Mutating an antibody Fv against a DUF4440 protein

The antibody covers a largely charged surface of a DUF4440 domain-containing protein from Bacteroidota. There, a loop carrying proline, glutamate and lysine in succession lies near a helical segment that presents an arginine.

Target sequence: MRNCVLTLLLLSLSYFAIAQSKADQDEIYGILNRQNGDWNRGDVKSFMKGYWESDSLMFVGKNGVTYGYNQTYENYLKRYPDRASMGTLKFEFINLTFPAKNAAFLVGKWNLTRPEKGDIGGHYTLLWKKIKGKWLIICDHSS

Starting Fv: VH: QVQLVQSGAEVKKPGSSVKVSCKASGGTSDSYVFHWVRQAPGQGLEWIGRINAKNGKTNYNQKFKGRATITADKSTSTAYMELSSLRSEDTAVYYCARLFVKKGTRRKYWGQGTLVTVSS VL: QIQLTQSPSSLSASVGDRVTITCSASSSVNEIYWYQQKPGKAPKAWIYYTNKLYSGVPSRFSGSGSGTDYTLTISSLQPEDFATYYCQQLYEIPYTFGGGTKVEIK

This is the structural model for those sequences.
Amino acid sequence: MRNCVLTLLLLSLSYFAIAQSKADQDEIYGILNRQNGDWNRGDVKSFMKGYWESDSLMFVGKNGVTYGYNQTYENYLKRYPDRASMGTLKFEFINLTFPAKNAAFLVGKWNLTRPEKGDIGGHYTLLWKKIKGKWLIICDHSS
Amino acid sequence: QVQLVQSGAEVKKPGSSVKVSCKASGGTSDSYVFHWVRQAPGQGLEWIGRINAKNGKTNYNQKFKGRATITADKSTSTAYMELSSLRSEDTAVYYCARLFVKKGTRRKYWGQGTLVTVSS
Amino acid sequence: QIQLTQSPSSLSASVGDRVTITCSASSSVNEIYWYQQKPGKAPKAWIYYTNKLYSGVPSRFSGSGSGTDYTLTISSLQPEDFATYYCQQLYEIPYTFGGGTKVEIK
Repeated sequence: MRNCVLTLLLLSLSYFAIAQSKADQDEIYGILNRQNGDWNRGDVKSFMKGYWESDSLMFVGKNGVTYGYNQTYENYLKRYPDRASMGTLKFEFINLTFPAKNAAFLVGKWNLTRPEKGDIGGHYTLLWKKIKGKWLIICDHSS
Repeated sequence: QVQLVQSGAEVKKPGSSVKVSCKASGGTSDSYVFHWVRQAPGQGLEWIGRINAKNGKTNYNQKFKGRATITADKSTSTAYMELSSLRSEDTAVYYCARLFVKKGTRRKYWGQGTLVTVSS
Repeated sequence: QIQLTQSPSSLSASVGDRVTITCSASSSVNEIYWYQQKPGKAPKAWIYYTNKLYSGVPSRFSGSGSGTDYTLTISSLQPEDFATYYCQQLYEIPYTFGGGTKVEIK
């Protein structure tokens, strides 16, 4: 009798942990899929909503580190001033891991199909943190 | 002034090949793609393919894959389109086109066209 | 591949007329590009991103639409507007053109 109760408790805890991880995974992929749509509508402002709105946000690019949400936004607008430059974005998700309960690490590929300007693409890594119940990108390293 | 200048008209026999050139001059652009389009007599426009002159990557209309070869020479700002195994239905005017964007000005330029006649 | 159907294939109109040309895509595209071509000449880029005029295009031209259905409108036709108009999609390869709409003098 006591062993059956302990076994049921252990099974229920495992099921809850699996369900929680699945929910977090779905939320992160959902944010990225929404960002993909926002980009493809030309809506950089909405695309930015996936990022941590903080001066401590890091964006690591070919030319170094950008600090802060506002500077990251301005850099996107400068680099992608029109629909021809933005192209059509496609994400490929390679791997998503959770180093901690409220931290996630995603590895992926991005491609911009640009009929007039030429296609560009690369890989990225995204460090996520769950802040006040919301998953936010706190560091984006794209190459 | 910006221009796309193409090579001159050609008359070819069936089964041979033709190579058309397209030289960009008179400006700079961060838009590196050359498109090739053709128009048979009395017909509409047909997209052949494109090349990214920065990295040499190409995409073709599947209709022409295996017969069309698009290349570019970055040092001379020139794109080339070679069509092999020519047939009478390849008789057309061949155009190159490229977008130029500079300081708030957007223009898409077309070359003057190159008539290729394949005589049976 | 995405097919673009232009309608009408030809039309006759008088100077001063309002002219509307349609371009219908077989599947959704993000935007449509328009070209004007006069006999014996290369096409000229006319409208980009559905509704933006290239430099030098007269303001009597306008474009609209979304999804699969797009239009080019000439509010008051002028003698220099008699030409063939083509639409093109740049959404997916091959970057197809519509069959053209010939605008002729009535």

No assay stands behind these results: both the structures and the outcomes are computed. Residues are numbered sequentially along each chain, not by an antibody scheme.

In the starting model, target Pro115 and Glu116 are surrounded by heavy-chain Val33, His35, Leu99 and Lys108 and light-chain Leu90 and Tyr95. Heavy-chain Arg50 pairs with target Asp119, while light-chain Glu31 and Tyr49 meet target Arg83. Each round mutates the parent, meaning the best design so far, and is judged against it.

Round 1. What happens with heavy-chain N52D + light-chain N30D, in CDR-H2 and CDR-L1?

Result: Predicted binding is greatly reduced. Both asparagines only graze the target, and the variant cannot be placed reliably, so its contacts are unknown. The added negative charge may be unwelcome, but neither mutation can be singled out.

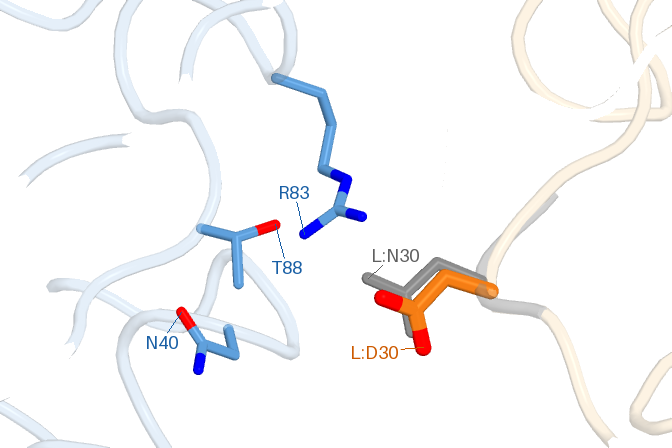
Light-chain N30D overlaid on the parent's pose, with the old side chain gray, the new one orange, and target Asn40, Arg83 and Thr88 blue. Only one of the repeated predictions is pictured each time, with dashes for its possible hydrogen bonds; the discussion ignores those that don't recur across predictions.

Round 2. How does heavy-chain H35W + N52D, in CDR-H1 and CDR-H2, fare?

Result: The pair is predicted to be neutral and is not kept. Like histidine, heavy-chain Trp35 hydrogen-bonds to the backbone of target Pro115, but it trades a hydrogen bond with target Glu116 for packing. Heavy-chain Asp52 stays peripheral.

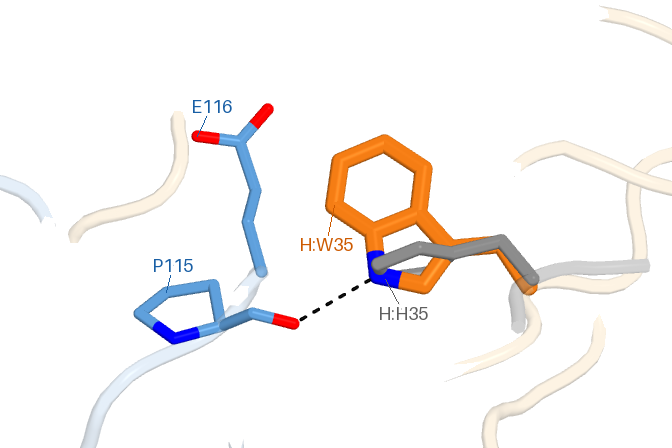
Heavy-chain H35W with target Pro115 and Glu116.

Round 3. What does light-chain Y49Q do in CDR-L2?

Result: It causes a large predicted loss. The tyrosine rests against target Arg83 and hydrogen-bonds to the backbone of target Ala84, whereas the variant has no dependable binding mode. Glutamine can also form hydrogen bonds, so the ring's reach and flat surface probably matter.

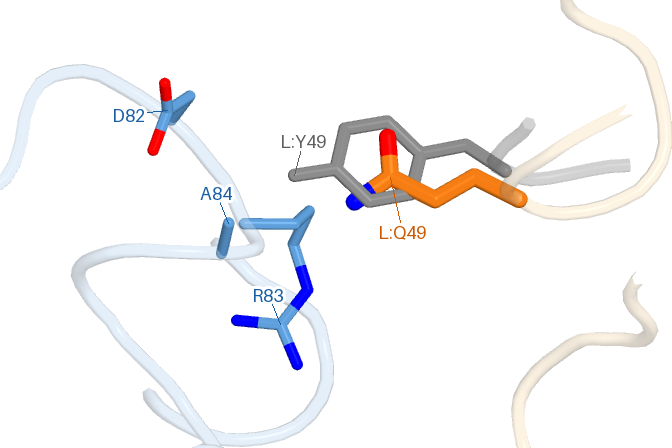
Light-chain Y49Q with target Asp82, Arg83 and Ala84.

Round 4. What about heavy-chain R106Y + light-chain L90G, in CDR-H3 and CDR-L3?

Result: The calculation strongly disfavors them. In the parent, heavy-chain Arg106 forms a salt bridge with target Asp82, and light-chain Leu90 lies against target Pro115 and Glu116. The variant's placement is uncertain. Glycine removes a packing side chain and may loosen CDR-L3, though its effect is not isolated.

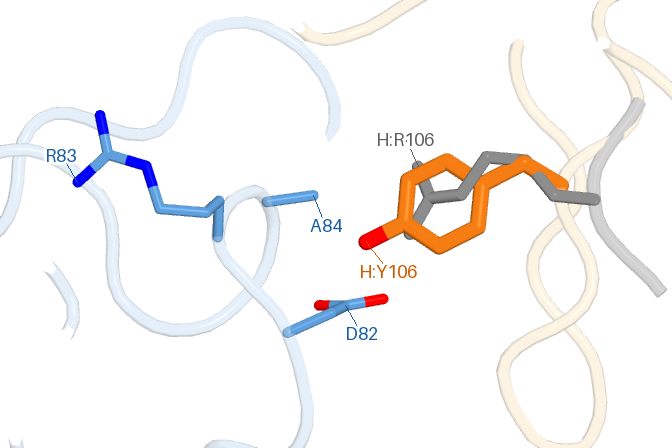
Heavy-chain R106Y overlaid on the parent's pose, near target Asp82, Arg83 and Ala84.

Round 5. What follows from light-chain N30V + I93A, in CDR-L1 and CDR-L3?

Result: Predicted binding is improved, and this becomes the parent. Light-chain Val30 only brushes target Asn40 and Arg83, and light-chain position 93 makes no lasting contact before or after. Elsewhere, heavy-chain His35 and Arg50 gain packing against target Pro115, and heavy-chain Ser31 replaces Val33 in bonding to the backbone of target Glu116. The benefit may be indirect and cannot be assigned to either mutation.

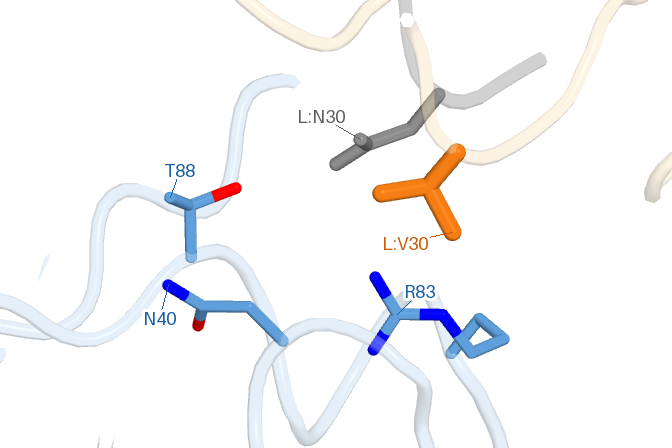
Light-chain N30V with target Asn40, Arg83 and Thr88.

Round 6. How does heavy-chain L99H, in CDR-H3, compare?

Result: Predicted binding is essentially unchanged, so leucine stays. Histidine covers target Glu116 as leucine does, which may be enough here, even though heavy-chain Lys108 loses its salt bridge to that glutamate.

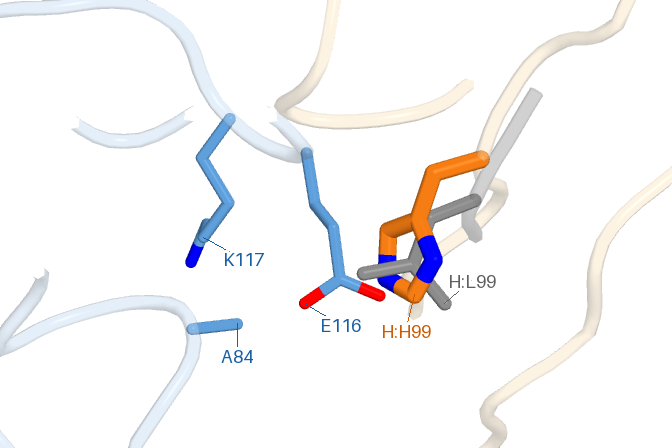
Heavy-chain L99H with target Ala84, Glu116 and Lys117.

Round 7. What is the effect of heavy-chain H35D + light-chain E31Q, in CDR-H1 and CDR-L1?

Result: The variant underperforms in silico. Heavy-chain Asp35 loses histidine's packing and backbone hydrogen bond at target Pro115. Light-chain Gln31 gives up the salt bridge to target Arg83 for a hydrogen bond to target Thr88, and the antibody shifts. The new contacts apparently fail to make up for the old.

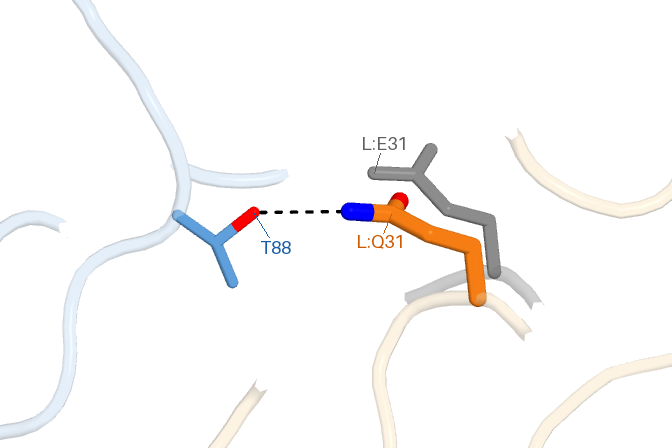
Light-chain E31Q near target Thr88, with the parent overlaid on the variant's pose.

Round 8. And light-chain E31A + Y91K, in CDR-L1 and CDR-L3?

Result: This is predicted to be highly deleterious. Light-chain Ala31 loses the packing and salt bridge with target Arg83, and light-chain Lys91 loses tyrosine's faint contact with target Thr88. Together with round 7, this suggests that target Arg83 needs an acidic partner, although both rounds include another mutation.

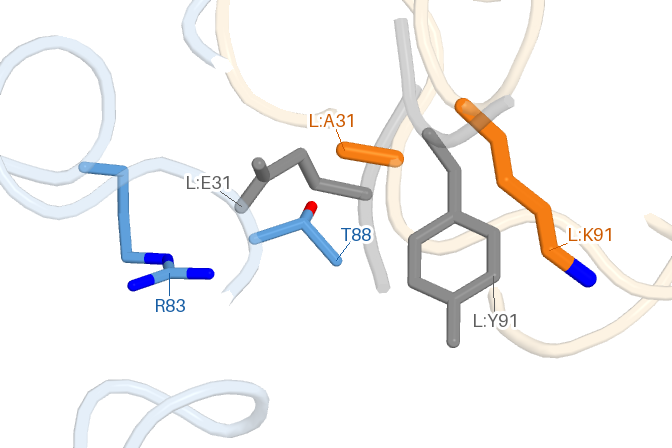
Light-chain E31A + Y91K with target Arg83 and Thr88.

Round 9. What does heavy-chain R50N do in CDR-H2?

Result: Predicted binding is reduced. Arginine spans the target loop, hydrogen-bonding to the Arg114 backbone, lying against Pro115 and pairing with Asp119. Asparagine merely skims target Pro115, probably because it lacks both the length and the charge.

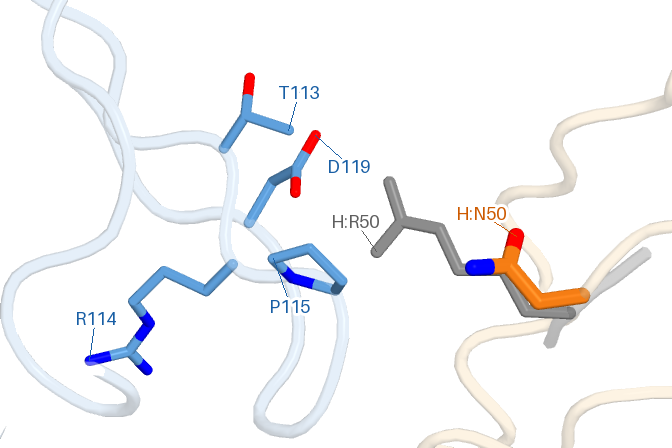
Heavy-chain R50N with target Thr113, Arg114, Pro115 and Asp119.

Round 10. How does heavy-chain R50W + light-chain Y49L, in CDR-H2 and CDR-L2, perform?

Result: It underperforms badly in silico, and no credible complex emerges. Tryptophan cannot reproduce the arginine's salt bridge to target Asp119, and leucine lacks the tyrosine hydroxyl for bonding to the target backbone at Arg83 and Ala84. Either change could be responsible.

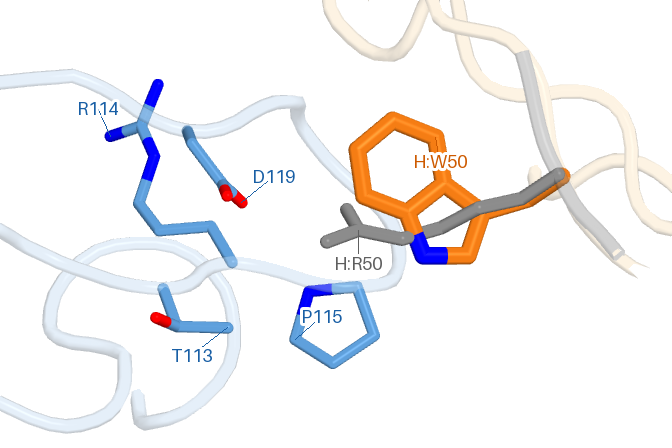
Heavy-chain R50W overlaid on the parent's pose, near target Thr113, Arg114, Pro115 and Asp119.

Round 11. What comes of heavy-chain L99A + K108G, both in CDR-H3?

Result: The outcome is a predicted loss. Heavy-chain Ala99 still touches target Glu116, but heavy-chain Gly108 forfeits the salt bridge to it, and heavy-chain Ser31 and Arg50 lose hydrogen bonds to the target backbone. Round 6 tolerates losing that bridge, so reduced bulk or a more flexible loop may contribute.

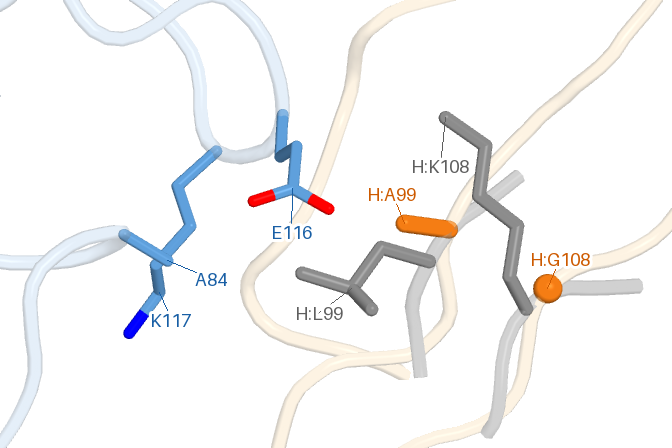
Heavy-chain L99A + K108G with target Ala84, Glu116 and Lys117.

Round 12. What about light-chain V30L + Y95I, in CDR-L1 and CDR-L3?

Result: The pair is disfavored by the calculation. Light-chain Leu30 gains packing against target Asn40, Arg41 and Arg83, but light-chain Ile95 loses the ring's contact with target Pro115, and heavy-chain Arg50 lets go of target Arg114 and Asp119. Extra contact at the rim seems not to offset a looser hold on the loop.

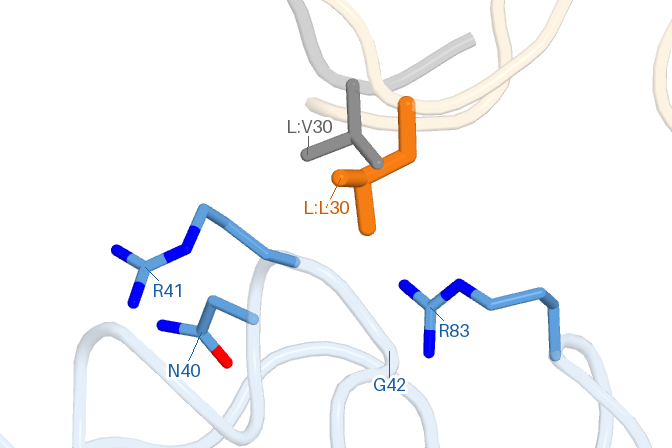
Light-chain V30L with target Asn40, Arg41, Gly42 and Arg83.

Round 13. How does heavy-chain S31D + K108A, in CDR-H1 and CDR-H3, fare?

Result: Predicted binding is sharply reduced. In the parent, the serine bonds to the backbone of target Glu116 and the lysine pairs with its carboxylate. Adding an acid while removing a base could repel that glutamate, but the modelled complex is too uncertain to confirm this.

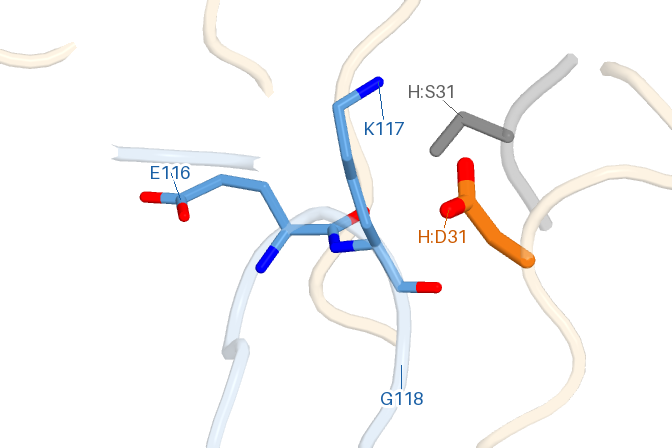
Heavy-chain S31D with target Glu116, Lys117 and Gly118.

Round 14. What does heavy-chain R106Y do alone?

Result: It is predicted to be neutral, and arginine is retained. In this parent the arginine pairs with target Glu116. Tyrosine instead hydrogen-bonds to target Asp82 and rests against it and target Ala84, apparently an even exchange. This points toward light-chain L90G as the problem in round 4, although the parents differ.

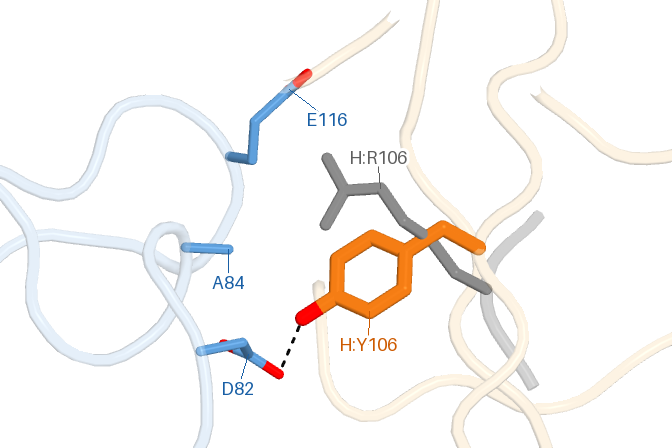
Heavy-chain R106Y with target Asp82, Ala84 and Glu116.

Round 15. What does heavy-chain N52D do by itself?

Result: It brings a predicted gain and is carried forward. Asparagine grazes target Gly118, and aspartate grazes target Gly118 and Asp119, contacts that do not explain the gain. The loss in round 1 now seems more likely to involve light-chain N30D.

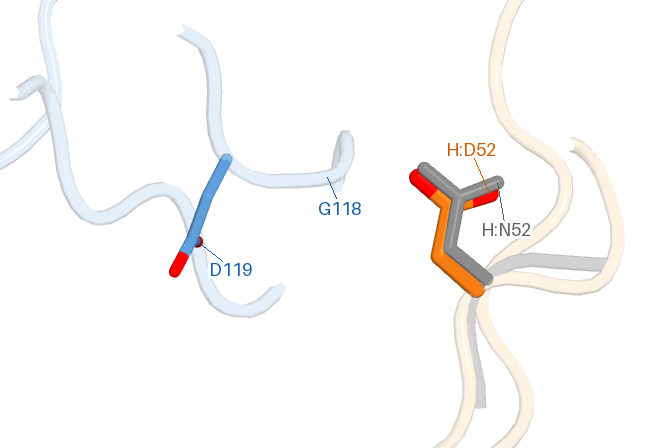
Heavy-chain N52D with target Gly118 and Asp119.

Round 16. What happens with heavy-chain H35W + light-chain Y91N, in CDR-H1 and CDR-L3?

Result: The variant outperforms the parent in silico and replaces it. Heavy-chain Trp35 keeps the backbone hydrogen bond and packing at target Pro115, and its larger ring also reaches target Glu116. Light-chain Asn91 only skims target Thr88. The added packing is a plausible cause, but H35W is never tested alone and belongs to a neutral pair in round 2.

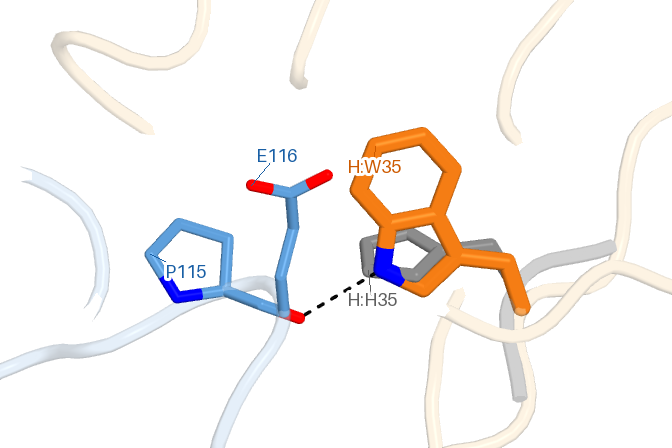
Heavy-chain H35W beside target Pro115 and Glu116.

Round 17. How does heavy-chain R50A + light-chain L90F, in CDR-H2 and CDR-L3, compare?

Result: The predicted loss is large, and the parent stands. Alanine cannot match arginine's reach to target Arg114, Pro115 and Asp119, while phenylalanine may crowd the spot where leucine meets target Glu116. With no trustworthy model of the complex, both explanations remain inferences.

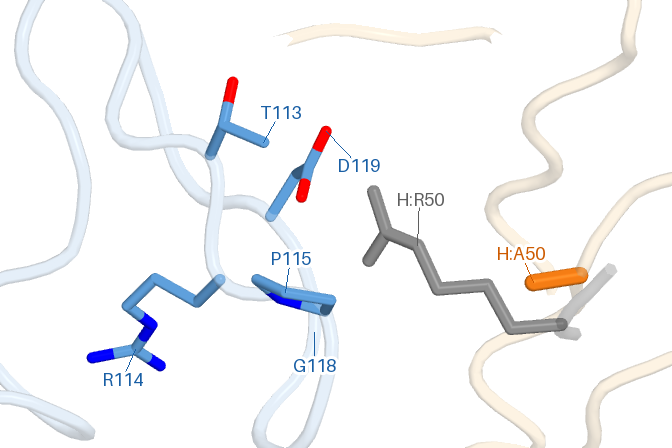
Heavy-chain R50A overlaid on the parent's pose, near target Arg114, Pro115 and Asp119.

The best design comes from round 16 and carries heavy-chain H35W + N52D and light-chain N30V + Y91N + I93A. It far outperforms the starting Fv in silico, and its interface is predicted with moderate confidence.

Final Fv: VH: QVQLVQSGAEVKKPGSSVKVSCKASGGTSDSYVFWWVRQAPGQGLEWIGRIDAKNGKTNYNQKFKGRATITADKSTSTAYMELSSLRSEDTAVYYCARLFVKKGTRRKYWGQGTLVTVSS VL: QIQLTQSPSSLSASVGDRVTITCSASSSVVEIYWYQQKPGKAPKAWIYYTNKLYSGVPSRFSGSGSGTDYTLTISSLQPEDFATYYCQQLNEAPYTFGGGTKVEIK

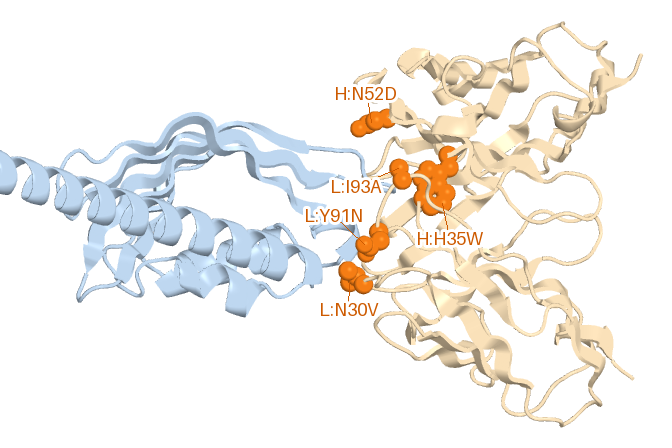
The final complex, with the target pale blue, the antibody pale orange and side chains that differ from the start as orange spheres.

What does this target want from a binder? The predictions favor a close fit around target Pro115 and Glu116. At heavy-chain position 50 they favor arginine, which is long enough to reach both the loop's backbone and target Asp119. Heavy-chain position 35 suits a ring that can donate a hydrogen bond, histidine or tryptophan. Heavy-chain Val33 and Leu99 and light-chain Leu90 and Tyr95 supply packing, while heavy-chain Ser31 bonds to the backbone of target Glu116 and heavy-chain Lys108 offers it a positive charge. Around target Arg83, the calculation favors tyrosine at light-chain position 49 and, judging from paired mutations, glutamate at light-chain position 31.

There is room for histidine at heavy-chain position 99 or tyrosine at 106, and most retained mutations lie at the margins, where contacts say little about the predicted gains. The predictions argue against replacing heavy-chain Arg50 or light-chain Tyr49. Less directly, they warn against acids at heavy-chain positions 31 and 35 or light-chain position 30, and against stripping or reshaping the side chains at heavy-chain position 108 and light-chain positions 90 and 95.